The target was a GLOBIN domain-containing protein from Tylenchina.

Target sequence: MSIFKKLRKPGKESTKAKVPSPEPSLKQLDARMGLQSYRDFYSLKNYWKAVDRKKSEAAYLFFLSYLKQNPDNVKLYPKLKNVDINKISQDTADPGFETMAANYLKLFDDVITAVEETPADCSDACSRLIAVGKIHRAKVSGITATQFQDMEKPFIDTISEILQDRFNDKAENLFRKFFQFCLKYLIEGLNS

Starting nanobody, numbered sequentially along its chain: EVQLVESGGGLVQPGGSLRLSCAASGFFIELFYVYWVRQAPGKGLEWVSEIRGIRGTTKYPDSVKGRFTISRDNAKNTLYLQMNSLRPEDTAVYYCAKRRRGSGPGGFDYRGQGTLVTVSS

All structures and binding outcomes described here were computed predictions, and none was measured in an experiment.

## Mutant 1: Arg55Ser

Arg55, in the binder's CDR2 loop, rested against target Gln90. Under Arg55Ser, predicted affinity held about steady. Serine found no lasting partner, which suggested that the arginine's contact had contributed little. The starting design remained the baseline.

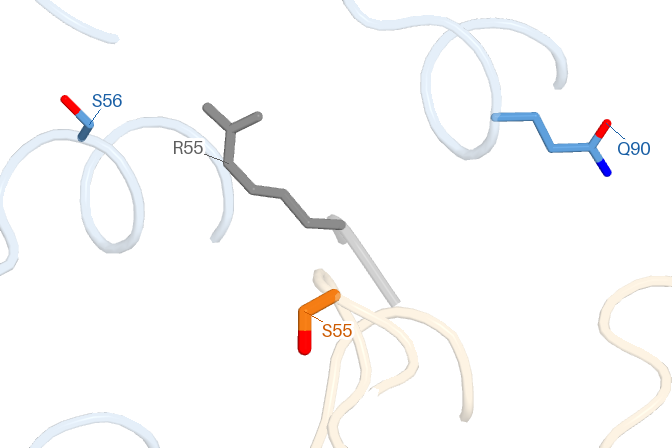
Arg55Ser near target Ser56 and Gln90, with the old side chain in gray, the new one in orange and target residues in blue. These views use one predicted model apiece and draw its polar contacts as dashes; the text counts only contacts that most of the models share.

## Mutant 2: Arg55Leu

The same arginine beside target Gln90 was next replaced by leucine. Arg55Leu counted as a loss for predicted binding and was dropped. No reliable bound arrangement emerged. Since serine had been tolerated, the cost probably came from putting a hydrophobic group at a site better suited to polar ones.

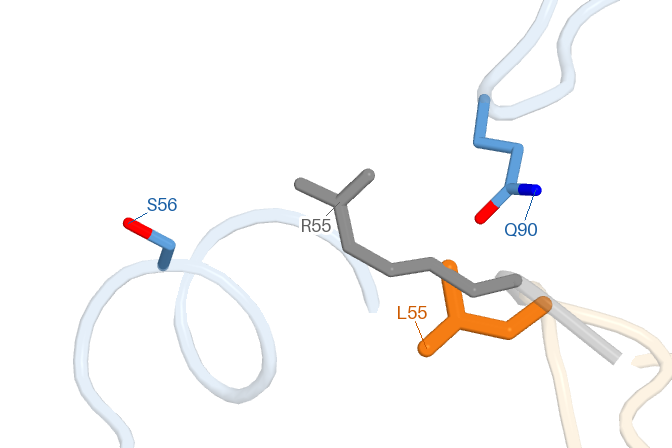
Arg55Leu near target Ser56 and Gln90.

## Mutant 3: Ile54Val

Ile54 in CDR2 lay against target Tyr60. The effect of Ile54Val on predicted binding was favorable, and the mutant became the baseline. Valine touched target Tyr60, Leu61, Leu64 and Gln90, and formed a backbone hydrogen bond to Gln90. Elsewhere, binder Arg101 gained contact with target Ser160 and lost its salt bridge to Glu172. Being one carbon smaller, valine may have let the loop settle closer to this hydrophobic helix face.

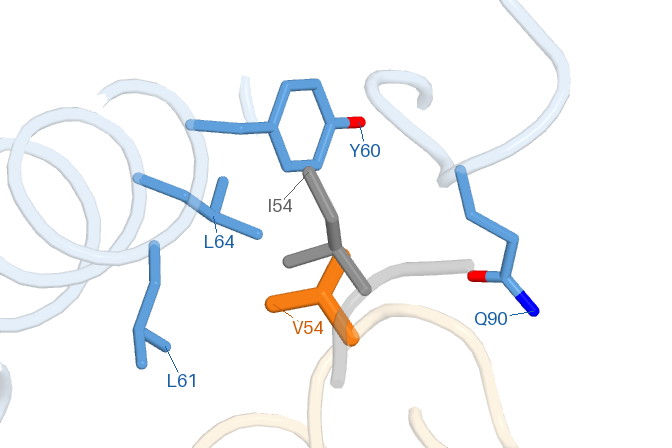
Ile54Val with target Tyr60, Leu61, Leu64 and Gln90.

## Mutant 4: Leu31Ile and Arg99Lys

Leu31 in CDR1 nestled against target Leu61, Leu64 and Ser65, while Arg99 in CDR3 formed a salt bridge with target Asp165. Given Leu31Ile and Arg99Lys, the binder was expected to bind worse, and neither was kept. Its placement became uncertain. Both mutations preserved chemical class, so side-chain shape probably mattered at one or both sites.

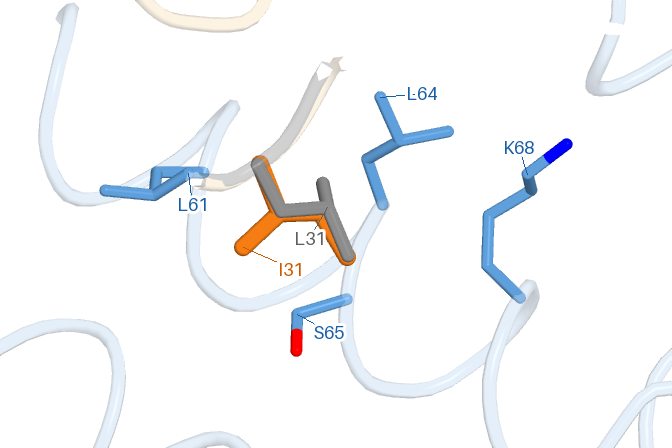
Leu31Ile with target Leu61, Leu64, Ser65 and Lys68.

## Mutant 5: Phe28Glu and Gly102Lys

Phe28 in CDR1 leaned on target Lys68 and Gln69, and Gly102 in CDR3 grazed target Phe167, Asn168, Asp169 and Glu172. Phe28Glu with Gly102Lys rendered the binder far weaker in the prediction, and the pair was discarded. No dependable complex was obtained, although each new charge had an opposite charge nearby. Lost aromatic packing or crowding at the former glycine could have been responsible.

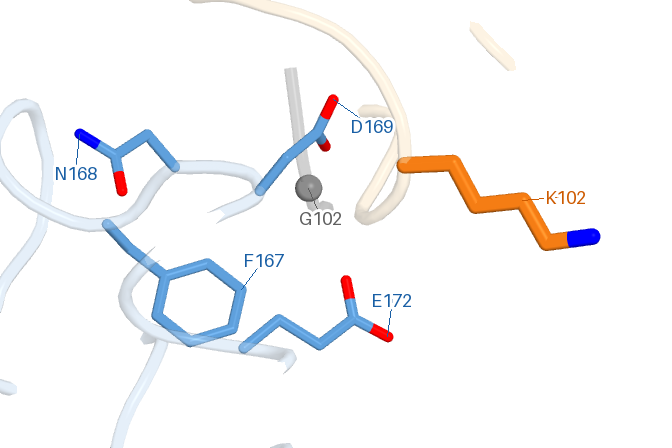
Gly102Lys with target Phe167, Asn168, Asp169 and Glu172.

## Mutant 6: Arg52Gln

Arg52 in CDR2 formed a salt bridge with target Glu57 but also sat near the positive target Lys54. When Arg52Gln was modeled, the complex was about as stable as before, and the baseline stood. Glutamine hydrogen-bonded to target Glu57, the binder shifted, and its Arg101 left target Ser160. Relief from repulsion may have offset the lost salt bridge.

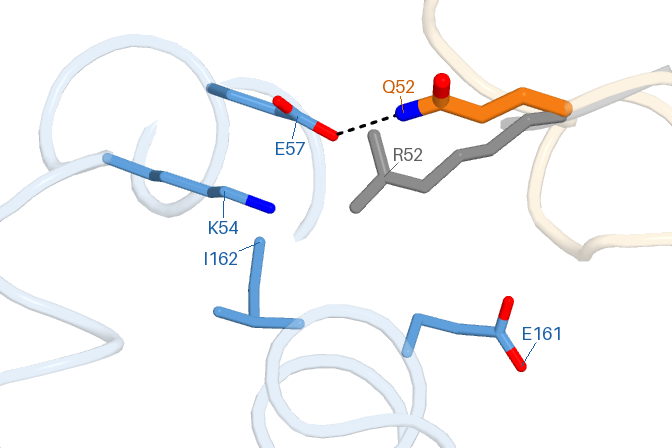
Arg52Gln with target Lys54, Glu57, Glu161 and Ile162.

## Mutant 7: Arg99Ile and Arg101Tyr

Binder Arg99 paired with target Asp165. Binder Arg101 paired with target Asp157 and touched Ile156, Ser160 and Phe167, close to the like charges of Lys153 and Arg176. Under Arg99Ile and Arg101Tyr, predicted affinity fell sharply, and both were rejected. The new contacts could not be assigned reliably. Removing salt bridges to this acidic surface was a plausible cause, though neither mutation was tested alone.

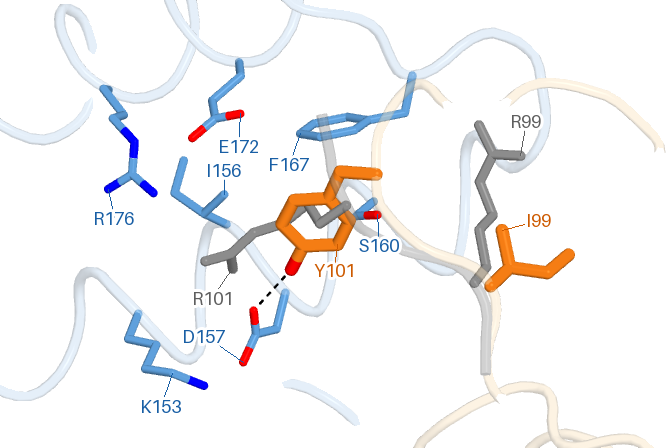
Arg101Tyr and Arg99Ile, with target residues including Ile156, Asp157, Ser160 and Phe167.

## Mutant 8: Gly53Pro

Gly53 in CDR2 had no consistent contact with the target. Gly53Pro was a large win for predicted binding and joined Val54 in the baseline. Proline lay against target Leu61, and the binder repositioned. Its Tyr33 gained packing against target Glu161 and its Tyr35 a hydrogen bond to target Gln164, while its Arg101 lost contact with target Ser160. The ring probably both stiffened the loop and supplied a nonpolar surface for the leucine.

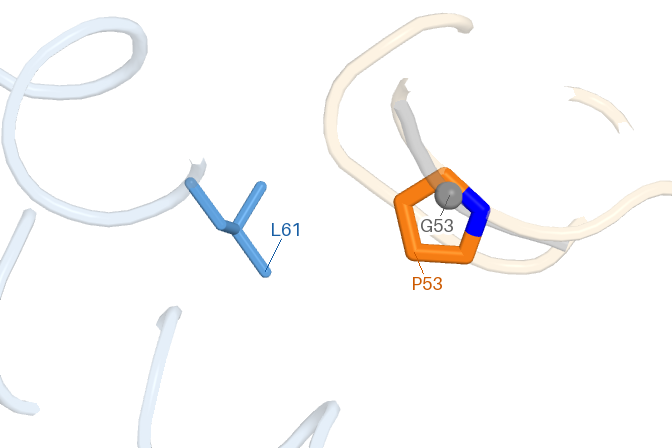
Gly53Pro with target Leu61.

## Mutant 9: Pro53Asn

The new proline, seated on target Leu61, was changed to asparagine. The effect on computed binding was strongly detrimental, so proline stayed. Asparagine still touched Leu61, but the binder moved. Its Arg99 gained a hydrogen bond to the backbone of target Ser160, while its Tyr33 packing on target Glu161, Tyr35 bond to target Gln164 and Arg52 salt bridge to target Glu57 disappeared. Merely reaching Leu61 was apparently insufficient without proline's rigidity or nonpolar character.

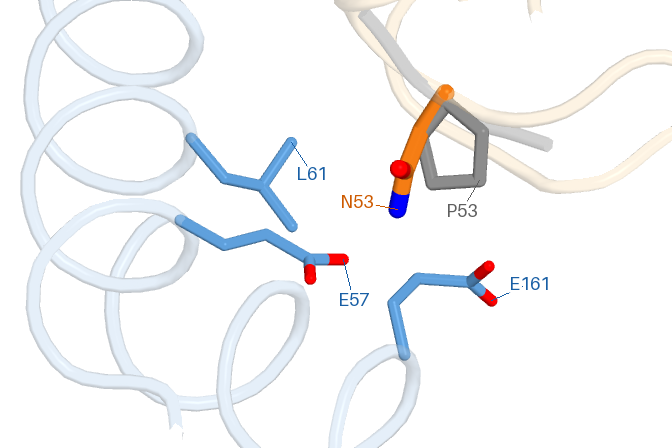
Pro53Asn with target Glu57, Leu61 and Glu161.

## Mutant 10: Pro105Asp

Pro105 in CDR3 had no regular partner on the target. Given Pro105Asp, the binder was expected to bind about equally well, and the baseline was unchanged. Aspartate formed a salt bridge with target Lys16. As the binder shifted, its Arg99 bonded to the backbone of target Ser160 and its Tyr33 lost packing against target Glu161. These changes may have canceled, and exposed salt bridges often add little.

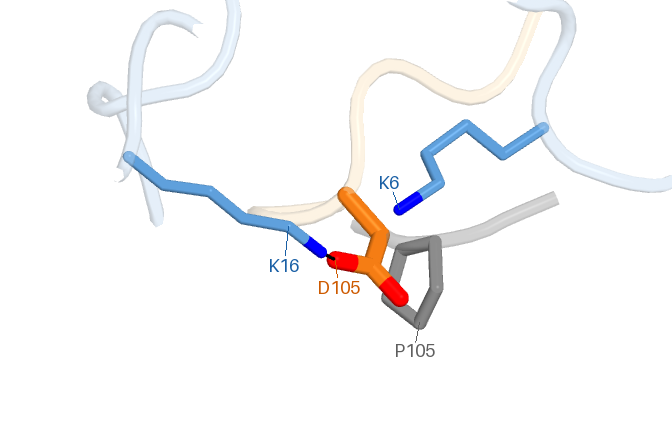
Pro105Asp with target Lys6 and Lys16, the old binder superimposed on the new pose.

## Mutant 11: Phe28Val

Binder Phe28 lay along target Lys68 and Gln69. Phe28Val rendered the binder less potent in predicted binding and was not retained. Valine made no persistent contact. In the shifted complex, binder Trp47 met target Phe4 and binder Arg99 bonded to the backbone of target Ser160. Binder Val54 exchanged target Leu61 and Gln90 for Leu64, and binder Tyr33 lost packing against target Glu161. Valine was probably too short to replace the aromatic ring.

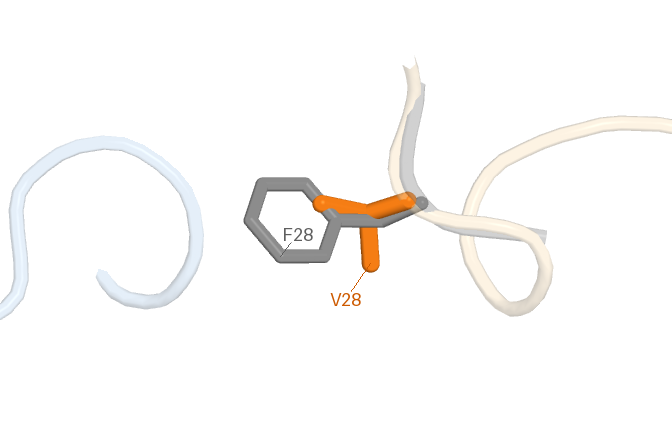
Phe28Val, with the old binder superimposed on the new pose and no target residue close enough to draw.

## Mutant 12: Arg99Lys and Gly102Tyr

Binder Arg99 touched and hydrogen-bonded to target Gln164 while pairing with Asp165, and binder Gly102 brushed target Phe167 and Asn168. When Arg99Lys and Gly102Tyr were modeled, the complex was destabilized, and the baseline stood. Lysine kept the salt bridge but lost Gln164, while tyrosine reached target Glu172. Arginine's broader hydrogen-bonding group may have been missed, but a cost from replacing the flexible glycine could not be excluded.

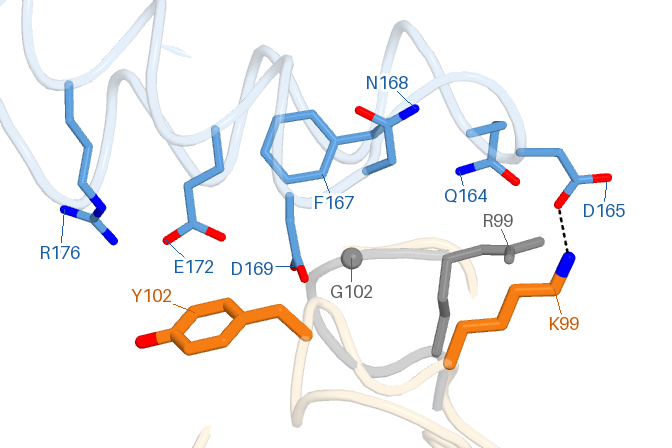
Gly102Tyr and Arg99Lys, with target residues including Gln164, Asp165, Phe167 and Glu172.

## Mutant 13: Glu30Pro

Glu30 in CDR1 lay against target Lys68 and formed a salt bridge with it. Under Glu30Pro, predicted affinity dropped steeply, and glutamate was kept. The mutant had no well-defined position on the target. Proline removed the complementary charge and may also have distorted the loop.

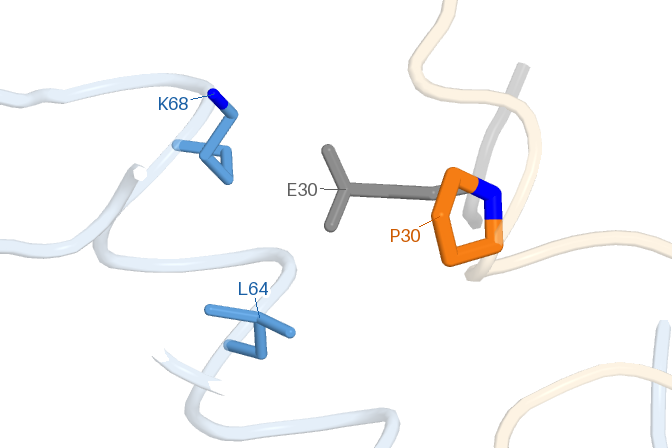
Glu30Pro with target Leu64 and Lys68.

## Mutant 14: Thr57Glu and Arg101His

Thr57 in CDR2 made no sustained contact, and binder Arg101 now only skimmed target Ser160, Phe167 and Glu172. Thr57Glu with Arg101His was a win for predicted binding, and both entered the baseline. Histidine fitted against target Ile156, Asp157, Ser160 and Phe167 and hydrogen-bonded to Asp157. The binder's Glu57 found no steady partner, and its Val54 lost contact with target Gln90. The compact, polar ring offered a plausible explanation, but the contributions of the two mutations were not separated.

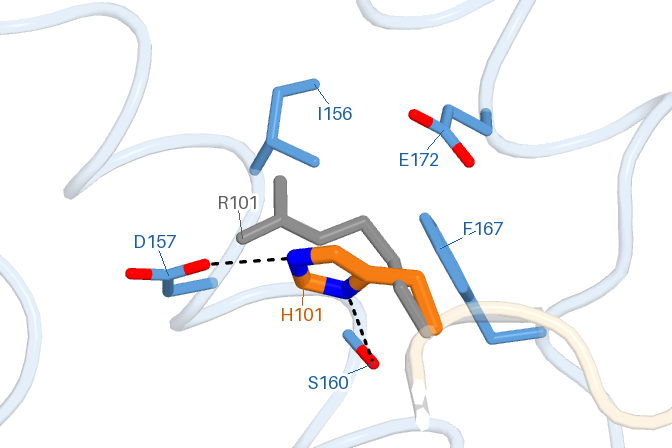
Arg101His with target Ile156, Asp157, Ser160, Phe167 and Glu172, the old binder superimposed on the new pose.

## Mutant 15: Leu31Phe and Tyr35Arg

In CDR1, Leu31 contacted target Leu61, Leu64 and Ser65, while Tyr35 touched target Phe4 and hydrogen-bonded to Gln164. The effect of Leu31Phe with Tyr35Arg on predicted binding was severely detrimental, and neither was adopted. No trustworthy binding geometry emerged. Phenylalanine may have been too bulky for the helix face, or arginine poorly suited to the nonpolar Phe4.

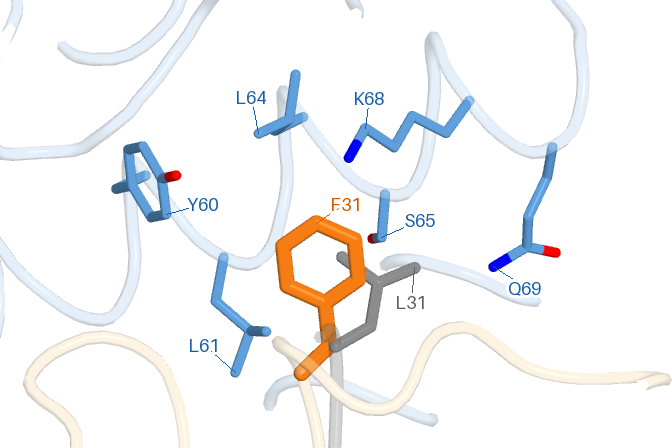
Leu31Phe, with target residues including Leu61, Leu64 and Ser65.

## Mutant 16: Gly107Asp

Gly107 in CDR3 made glancing contact with target Met1 and Ser2. Given Gly107Asp, the binder was expected to bind less well, so glycine stayed. Aspartate only brushed target Ser2 and Phe4, and these faint contacts did not explain the loss.

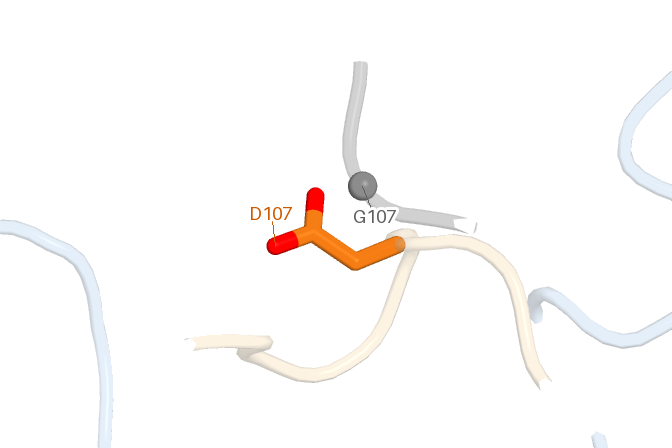
Gly107Asp, with no target residue close enough to draw.

## Mutant 17: Gly107Leu

The same glycine near target Met1 and Ser2 was changed to leucine. Gly107Leu rendered predicted binding weaker and was set aside. Leucine held no stable contact. Because charged and hydrophobic replacements both fared worse, the loop may have depended on glycine's small size or backbone freedom.

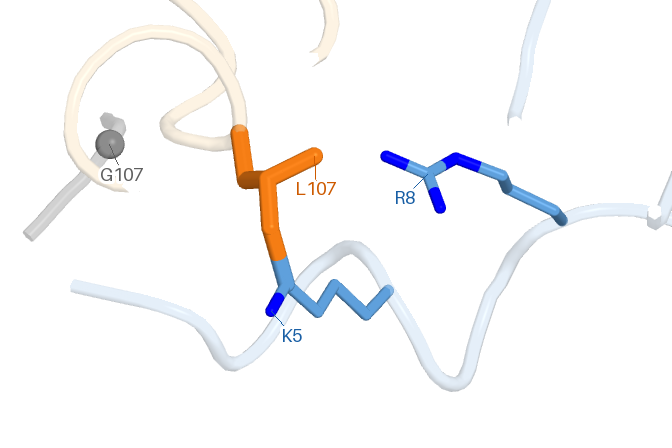
Gly107Leu with target Lys5 and Arg8.

## Mutant 18: Phe32His

Phe32 in CDR1 rested on target Asp157 and Glu161. When Phe32His was modeled, the complex was destabilized, and phenylalanine was retained. Histidine touched and hydrogen-bonded to Glu161 but no longer reached Asp157. The new bond apparently did not repay the loss of packing by the larger ring.

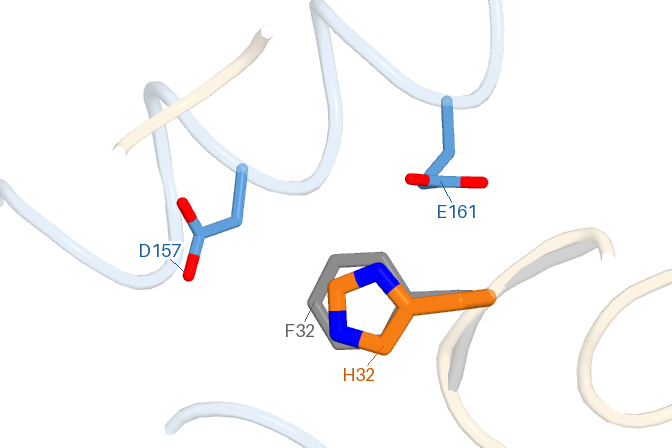
Phe32His with target Asp157 and Glu161.

## What the predictions favored

The best design carried Gly53Pro, Ile54Val, Thr57Glu and Arg101His. It had a confidently modeled interface and was predicted to bind far better than the starting nanobody.

Final sequence: EVQLVESGGGLVQPGGSLRLSCAASGFFIELFYVYWVRQAPGKGLEWVSEIRPVRGETKYPDSVKGRFTISRDNAKNTLYLQMNSLRPEDTAVYYCAKRRHGSGPGGFDYRGQGTLVTVSS

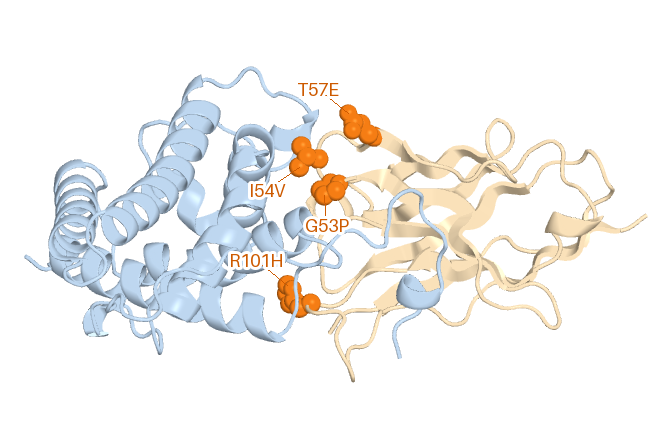
The whole final complex, with the target in pale blue, the binder in pale orange and side chains that differ from the start as orange spheres.

Against target Tyr60, Leu61 and Leu64, the predictions favored modestly sized nonpolar side chains, supplied by binder Leu31, Pro53 and Val54. Around target Lys68, they favored the binder's aromatic Phe28 and acidic Glu30.

Along the target stretch from Ile156 to Phe167, the preferred design combined packing with polar bonds through binder Phe32, Tyr33, Tyr35 and His101, with binder Arg99 countering the charge of target Asp165. Binder Leu45, Trp47 and Asp109 met the target's N-terminal segment, although they, like Tyr33, were never varied.

The binder tolerated Gln52, Ser55 and Asp105 without predicted gain. The predictions disfavored shortening Phe28, making Phe32 or Pro53 polar, placing proline at position 30 or leucine at 55, and enlarging Gly107. Mutations at binder positions 31, 35, 99 and 102 appeared only in unfavorable pairs, so the evidence for preserving each of those residues was less direct.